# Editing a nanobody against an Echinococcus elongation factor

The target is eukaryotic translation elongation factor 1 from the tapeworm Echinococcus, and the sequence used here may be just one domain of it.

Target sequence: MVSADLETLNILSLENPSLRATNDYEKALTYQYLEWKQKFVGFSGNKANQKSQLTALSEDLMSRVFLTGNSLKGIDIVIARCIEDHLFGMSFDEKEKLCGALRWYTLVQKLYPSLMFVPFQRTKIY

Starting nanobody: QVQLQESGGGLVQAGGSLRLSCAASGSIGKILQAGWYRQAPGKQREFVAISRVVGTAYAGSVKGRFTISRDNAKNTVYLQMNSLEPEDTAVYYCNVQTRGGDYWGQGTQVTVSA

A model of the two together, with the target as the first chain:
Amino acid sequence: MVSADLETLNILSLENPSLRATNDYEKALTYQYLEWKQKFVGFSGNKANQKSQLTALSEDLMSRVFLTGNSLKGIDIVIARCIEDHLFGMSFDEKEKLCGALRWYTLVQKLYPSLMFVPFQRTKIY
Amino acid sequence: QVQLQESGGGLVQAGGSLRLSCAASGSIGKILQAGWYRQAPGKQREFVAISRVVGTAYAGSVKGRFTISRDNAKNTVYLQMNSLEPEDTAVYYCNVQTRGGDYWGQGTQVTVSA
Repeated sequence: MVSADLETLNILSLENPSLRATNDYEKALTYQYLEWKQKFVGFSGNKANQKSQLTALSEDLMSRVFLTGNSLKGIDIVIARCIEDHLFGMSFDEKEKLCGALRWYTLVQKLYPSLMFVPFQRTKIY
Repeated sequence: QVQLQESGGGLVQAGGSLRLSCAASGSIGKILQAGWYRQAPGKQREFVAISRVVGTAYAGSVKGRFTISRDNAKNTVYLQMNSLEPEDTAVYYCNVQTRGGDYWGQGTQVTVSA
């Protein structure tokens, strides 16, 4: 529910003000990804549609550090929490197709460790 | 060299509609993000609409009235503007981000009369 997610974002911002969207651009992107989340959850039981939504998310993240820019925001945590179980359950080959999302998730999880650790690493990448 | 060319601006009465177009010349590559911004006289440029792979987003003042879209085959970005208000009067700028660069159009004037 979008209203519950807005409440969660407010709580996160009260605990850590740096997580608050501060301008119209960041707020608009926050709503965009909340709408994405509602659509993703609405496809429960439809693996093909959920995979398509994760692919779109991963493409958005290929050239960006976080969802709204270069700073971690509450929306990053909300979206990461939404998909953590799906990412954890994926094979290595499936994760490799979502490398933008996996690299992003790993960074968010390191900064907000209550998120589930999701293994995604080739043996010794140098 | 990639250039963005905007069109579709003009004078319209309040309640009317306009469709802005922004066509990319040359090989622009994959568009990662497309957007529209506007600047009224004496004010700073402000965000209007954005399109990413996931979807679209809008400034609160235009949500429900404006729609961003794009035609990737034509390398063209659109802004459909409905229910125009005098407060929408501004120069509208197209912005396109690719791996190769961040490009801006020269702007097109939109004037909404009461």

The site on the target is mostly helical. One stretch supplies Asp24, Tyr25, Ala28, Leu29, Gln32, Tyr33 and Trp36, and another supplies Ala56, Leu57, Glu59, Asp60 and Met62. Loop residues Ser63, Arg64, Leu67 and Thr68 complete the surface. Numbering runs sequentially along each chain and follows no antibody scheme.

The starting binder meets this site mainly through its CDR2 loop, helped by Gln33 in CDR1 and Phe47 in the framework. Each trial edits the incumbent, meaning the best design so far, and is compared with it. All structures and outcomes here are computed, not measured in a laboratory.

## 1. Alanine 57 to leucine

With alanine 57 changed to leucine in CDR2, engagement with the target likely fades sharply. The alanine rests against the target's Ala28 and Gln32, while the variant has no reliable modelled placement. A methyl group may be all that fits so close to the helix.

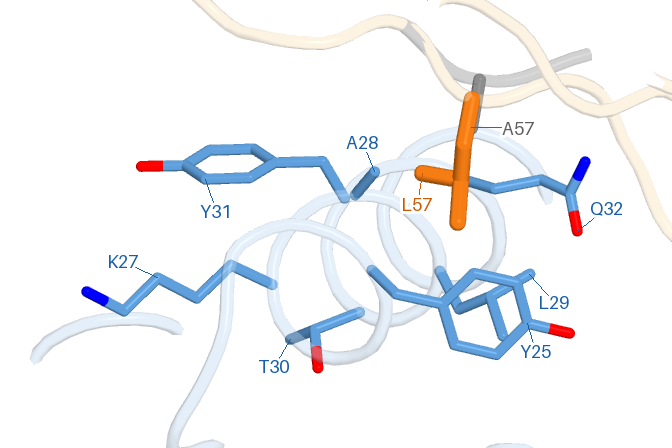
Binder alanine 57 (gray) to leucine (orange), overlaid on the incumbent's pose, with target residues including Ala28, Leu29 and Gln32 in blue. In every panel, a dashed line is a polar contact in that particular model; the text follows the consensus of the predictions, so the two can differ.

## 2. Valine 54 to isoleucine

After changing valine 54 to isoleucine in CDR2, the binder is predicted to roughly match the incumbent's affinity. Valine nestles among the target's Gln32, Tyr33, Trp36, Ala56 and Asp60. Isoleucine keeps these neighbors and reaches target Leu57, while its backbone hydrogen bond moves from target Asp60 to Gln32.

Elsewhere, binder Arg52 trades a hydrogen bond to target Tyr25 for a salt bridge to Asp60. The gains and losses seem to cancel, and valine stays.

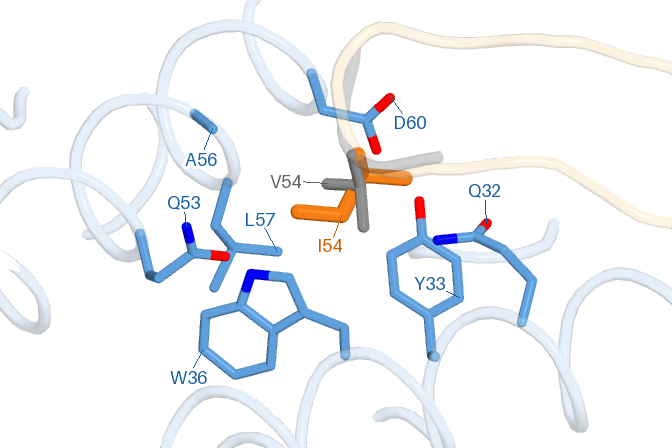
Binder valine 54 to isoleucine, among target Gln32, Tyr33, Trp36, Leu57 and Asp60.

## 3. Isoleucine 50 to tyrosine

What changing isoleucine 50 to tyrosine does, basically, is greatly reduce predicted binding. This CDR2 isoleucine lies against target Tyr25, and the variant cannot be positioned with confidence. A long, rigid ring may crowd a spot that suits a compact hydrophobic group.

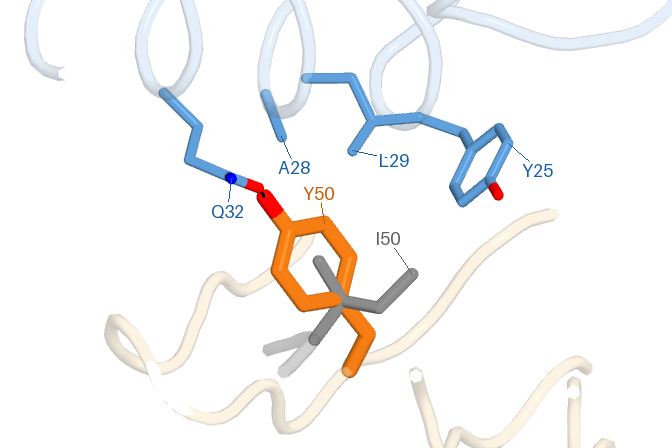
Binder isoleucine 50 to tyrosine, with target Tyr25, Ala28, Leu29 and Gln32.

## 4. Alanine 57 to valine

The variant with alanine 57 changed to valine likely engages the target far more weakly. No dependable arrangement replaces alanine's fit against target Ala28 and Gln32. Valine is smaller than leucine, so this strengthens the inference that there is little spare room.

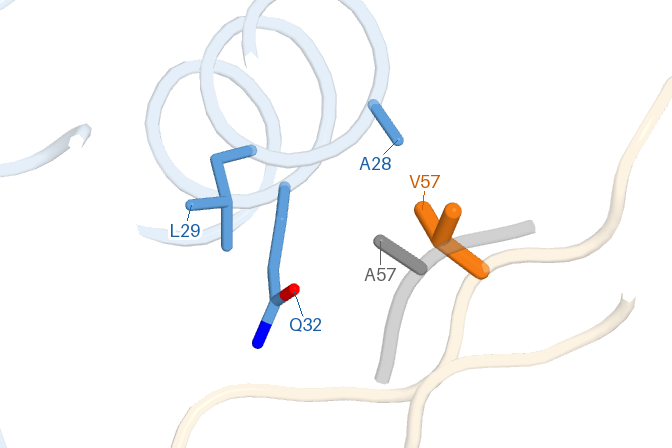
Binder alanine 57 to valine, beside target Ala28, Leu29 and Gln32.

## 5. Arginine 52 to tyrosine

After changing arginine 52 to tyrosine in CDR2, a large loss of affinity is expected. The arginine hydrogen bonds to the target's Tyr25, Tyr33 and Leu67 backbone, and lies against Leu29, Asp60 and the similarly charged Arg64.

The variant's placement is uncertain. Tyrosine's single hydroxyl probably cannot replace a group that donates hydrogen bonds in several directions.

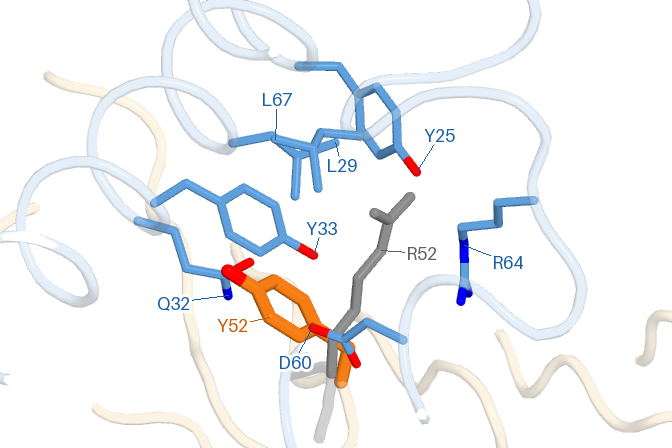
Binder arginine 52 to tyrosine, overlaid on the incumbent's pose, with target Tyr25, Tyr33, Asp60, Arg64 and Leu67.

## 6. Valine 53 to threonine

Changing valine 53 to threonine in CDR2 cuts modelled binding steeply. Valine touches the target's Ala56 and Glu59, and its backbone hydrogen bonds to Asp60. Threonine has nearly the same shape, yet yields no convincing complex. Its hydroxyl may be costly to shield from water without a partner.

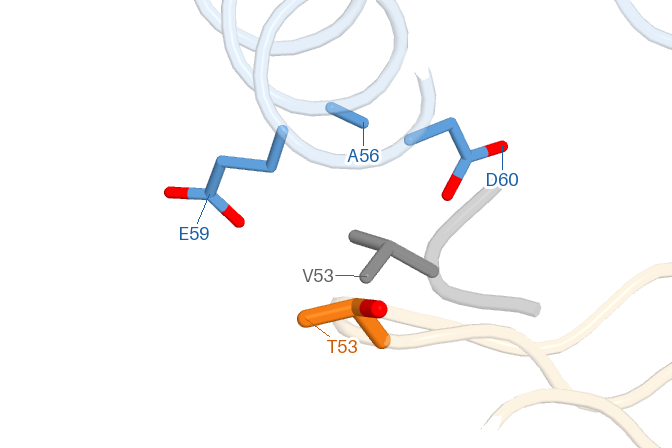
Binder valine 53 to threonine, near target Ala56, Glu59 and Asp60.

## 7. Isoleucine 50 to glycine

With isoleucine 50 changed to glycine, engagement likely falls a long way. Glycine has no side chain to lay against target Tyr25, and no clear bound position emerges. Lost packing and a looser backbone could both contribute. The starting design is still the incumbent.

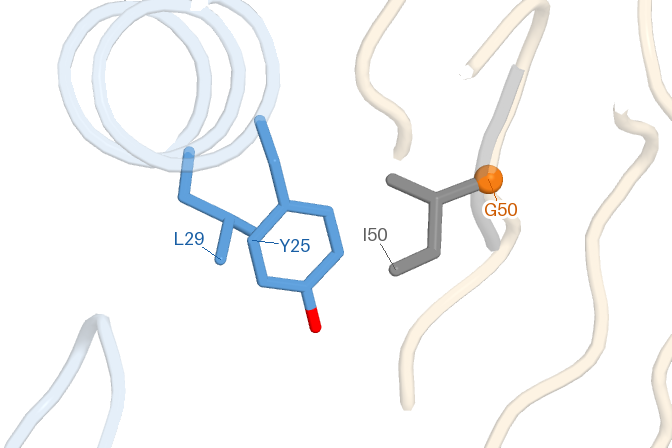
Binder isoleucine 50 to glycine, overlaid on the incumbent's pose, with target Tyr25 and Leu29.

## 8. Leucine 32 to alanine

After changing leucine 32 to alanine in CDR1, the binder is predicted to gain affinity, and it becomes the incumbent. Leucine only grazes target Ser63, and alanine makes similarly faint contact with Ser63 and Asp60.

Meanwhile, binder Ile50 picks up packing against target Leu29. Trimming a peripheral side chain may let the neighboring CDR2 settle more closely.

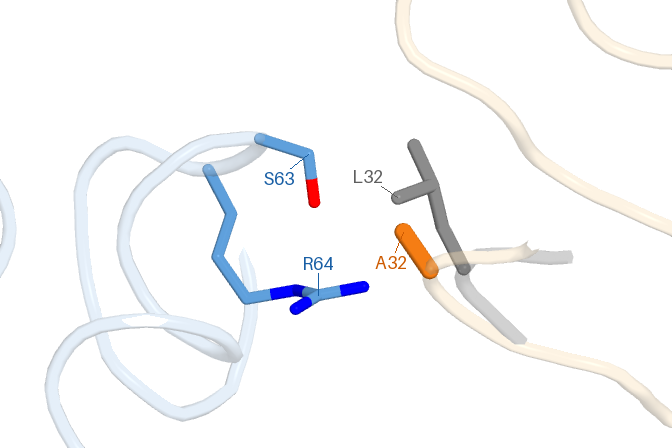
Binder leucine 32 to alanine, near target Ser63 and Arg64.

## 9. Valine 54 to methionine and threonine 56 to tyrosine

Together, valine 54 to methionine and threonine 56 to tyrosine greatly reduce predicted binding. In the incumbent's CDR2, Val54 fills the pocket around target Tyr33, Trp36 and Leu57, and the Thr56 backbone hydrogen bonds to target Gln32. The variant has no trustworthy placement. Both edits add bulk, but neither can be blamed individually.

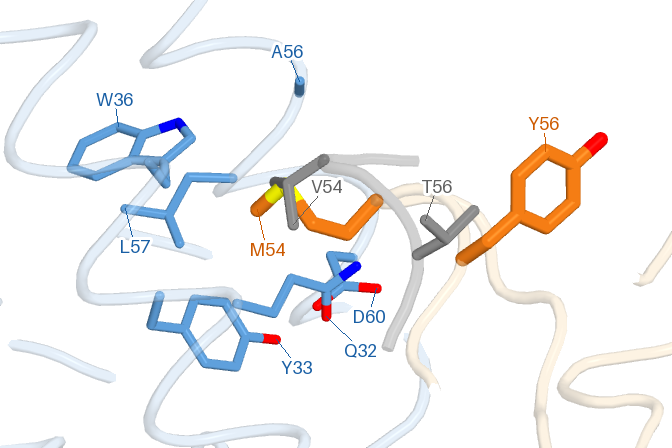
Binder valine 54 to methionine and threonine 56 to tyrosine, with target Gln32, Tyr33, Trp36 and Asp60.

## 10. Valine 54 to leucine

With valine 54 changed to leucine, engagement likely fades a great deal. Leucine occupies the same pocket but loses valine's contact with target Gln32 and its backbone hydrogen bond to Asp60. Binder Arg52 gains a salt bridge to target Asp60 while losing its bonds to Tyr25 and the Leu67 backbone.

Valine and isoleucine both branch next to the backbone. Leucine branches one carbon farther out, which may seat this loop less well.

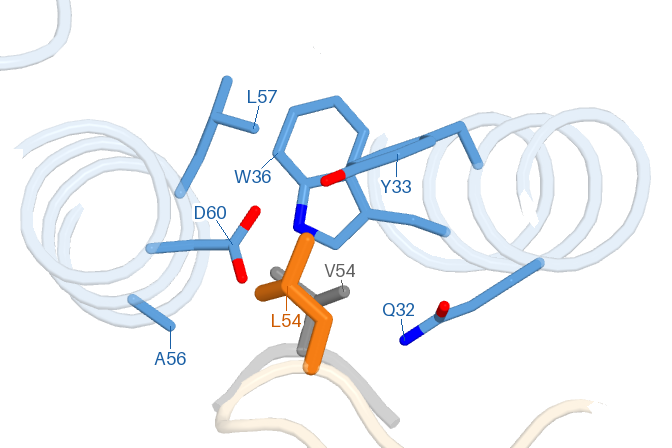
Binder valine 54 to leucine, among target Gln32, Tyr33, Trp36, Leu57 and Asp60.

## 11. Isoleucine 50 to histidine and glycine 55 to isoleucine

After changing isoleucine 50 to histidine and glycine 55 to isoleucine, both in CDR2, computed affinity is about level with the incumbent's. Histidine keeps contact with target Tyr25 but loses Leu29. Where glycine merely brushes target Gln32, isoleucine covers Leu29, Gln32 and Tyr33.

Binder Gln33 also switches a hydrogen bond from target Tyr25 to Ser63, and binder Val54 loses target Gln32. New packing may offset these losses, though the edits' effects cannot be separated. Neither is kept.

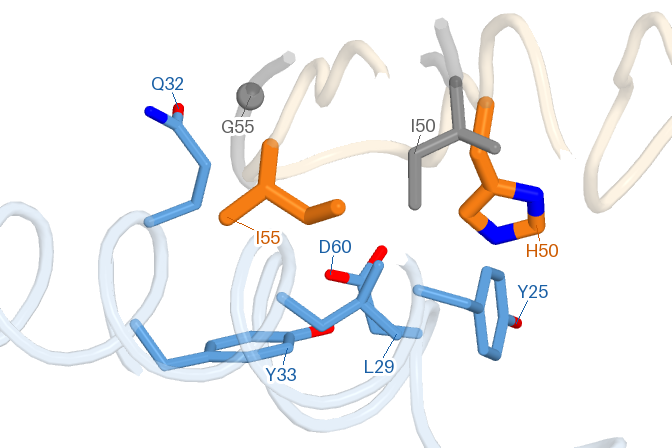
Binder isoleucine 50 to histidine and glycine 55 to isoleucine, with target Tyr25, Leu29, Gln32 and Tyr33.

## 12. Tyrosine 58 to arginine

What changing tyrosine 58 to arginine does is boost predicted binding, so this CDR2 edit joins Ala32 in the incumbent. Both side chains only skim target Ala28, and the contacts do not explain the gain.

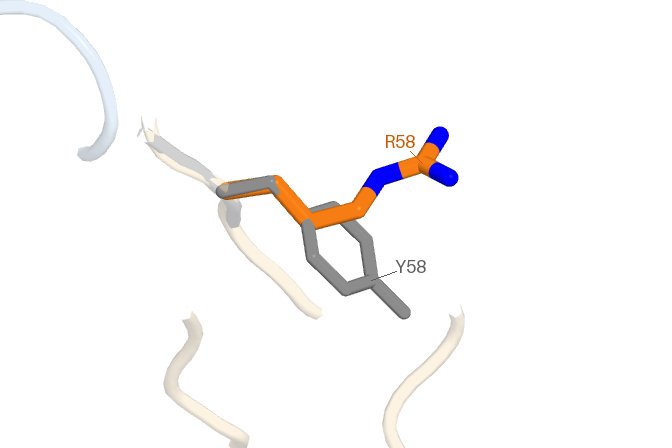
Binder tyrosine 58 to arginine, with no target residue close enough to draw.

## 13. Aspartate 102 to serine

With aspartate 102 changed to serine in CDR3, engagement likely drops steeply. Neither residue touches the target consistently, so the interface offers no explanation. Aspartate might support the loop's shape or the binder's charge balance, and it stays.

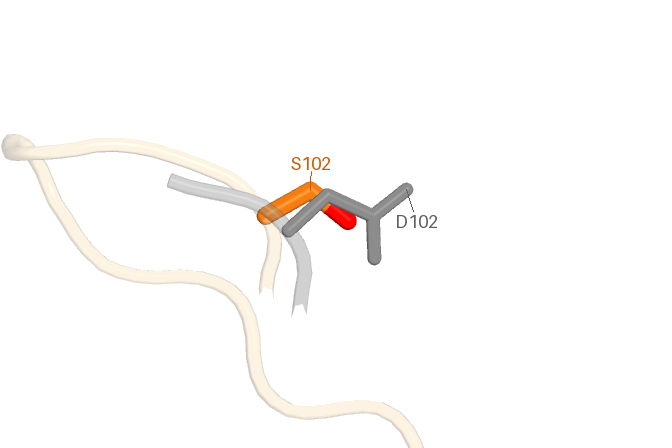
Binder aspartate 102 to serine, with no target residue near enough to show.

## 14. Valine 54 to leucine, alongside Arg58

After changing valine 54 to leucine in the incumbent that now carries Arg58, a large affinity loss is again predicted. Leucine once more gives up target Gln32 and the backbone bond to Asp60.

Binder Arg52 gains bonds to target Asp60 and Ser63 but loses its bonds to Tyr25 and Tyr33 and its contact with Leu29. A new salt bridge apparently does not repay that disruption.

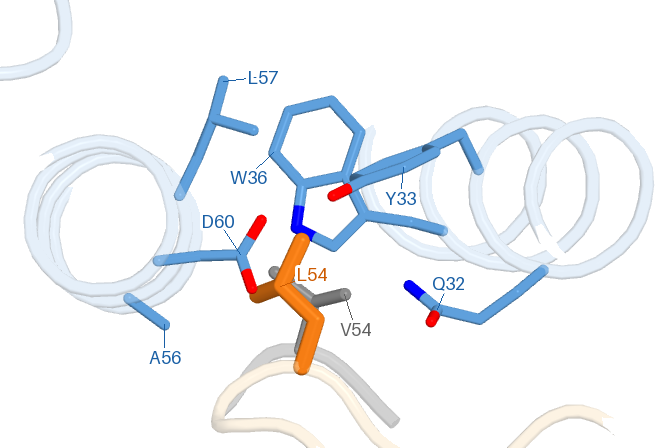
Binder valine 54 to leucine, surrounded by target Gln32, Tyr33, Trp36, Ala56, Leu57 and Asp60.

## 15. Valine 53 to isoleucine and valine 54 to proline

Pairing valine 53 to isoleucine with valine 54 to proline sharply reduces expected binding. Both valines hydrogen bond to target Asp60 through their backbones, and the variant finds no credible bound arrangement. Proline lacks a backbone amide hydrogen and restricts the loop's shape, making it a plausible cause, though isoleucine may contribute.

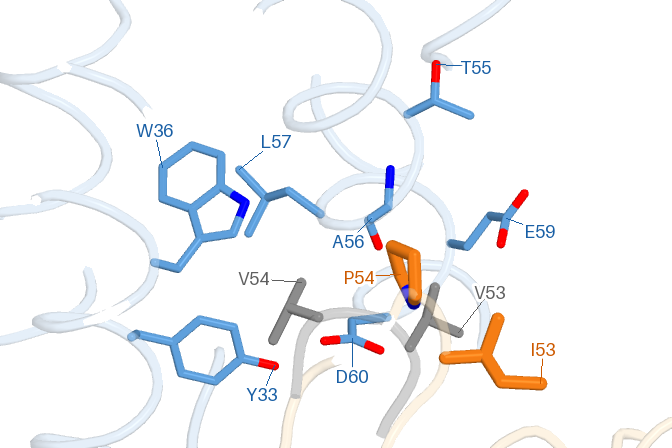
Binder valine 53 to isoleucine and valine 54 to proline, overlaid on the incumbent's pose, with target Trp36, Ala56, Glu59 and Asp60.

## 16. Valine 54 to leucine and glycine 55 to phenylalanine

With valine 54 changed to leucine and glycine 55 to phenylalanine, engagement likely intensifies, and both edits are kept. Leucine still lacks valine's contact with target Gln32 and backbone bond to Asp60. Phenylalanine, however, spreads across target Leu29, Gln32 and Tyr33, where glycine hardly reached Gln32. Binder Val53 shifts its packing from target Ala56 to Asp60, while binder Ile50 loses target Leu29.

Leucine alone fares far worse on this same incumbent, so adding phenylalanine reverses the outcome, perhaps by covering surface that leucine leaves open. Phenylalanine is untested alone, so whether leucine helps it is unknown.

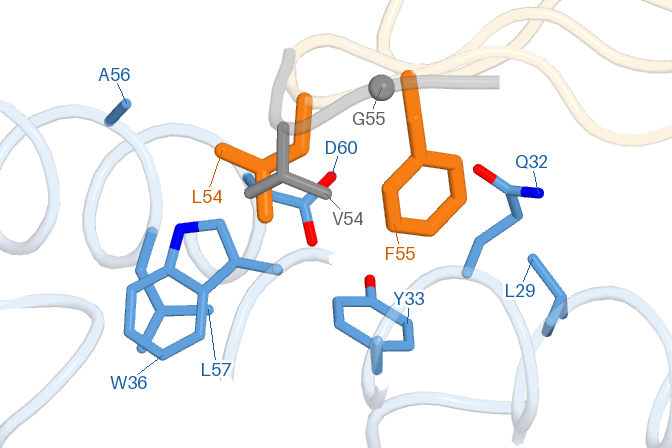
Binder valine 54 to leucine and glycine 55 to phenylalanine, with target Leu29, Gln32, Tyr33, Trp36 and Asp60.

## The final design

The best design carries leucine 32 to alanine, valine 54 to leucine, glycine 55 to phenylalanine and tyrosine 58 to arginine. It is predicted to bind far better than the start, and its interface is modelled with confidence.

Final sequence: QVQLQESGGGLVQAGGSLRLSCAASGSIGKIAQAGWYRQAPGKQREFVAISRVLFTARAGSVKGRFTISRDNAKNTVYLQMNSLEPEDTAVYYCNVQTRGGDYWGQGTQVTVSA

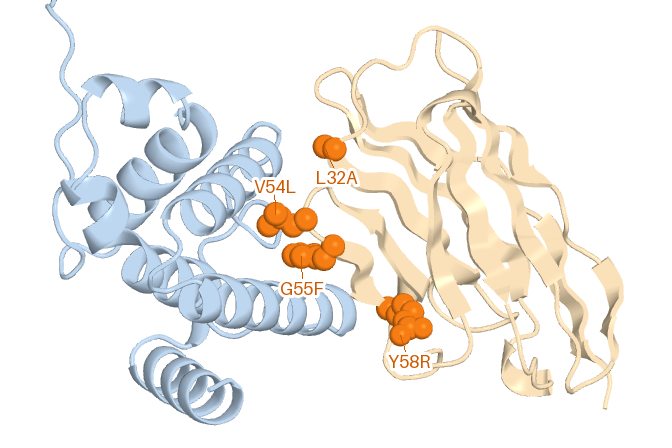
The whole final complex, with the target pale blue, the binder pale orange and side chains that differ from the start as orange spheres.

## What this target wants

The predictions favor a hydrophobic CDR2 center on the binder. Position 54 suits a branched aliphatic side chain in the pocket around target Tyr33, Trp36 and Leu57. Valine or isoleucine serves beside binder Gly55, while leucine is favored only alongside Phe55, whose ring covers target Leu29, Gln32 and Tyr33.

Around that center, the favored binder keeps Arg52 for its hydrogen bonds, nonpolar Val53, a medium-sized residue at 50 and a small alanine at 57. Its Phe47 and Gln33 both meet target Tyr25. At the rim, binder Lys30 forms a salt bridge with target Glu59 and binder Arg99 rests on target Met62, though no trial tests these last four positions.

The predictions argue against enlarging binder position 57, putting glycine or tyrosine at 50, or using tyrosine at 52 or threonine at 53. They also caution against neglecting binder positions with little target contact: they favor alanine at 32 and arginine at 58, and strongly disfavor trading Asp102 for serine.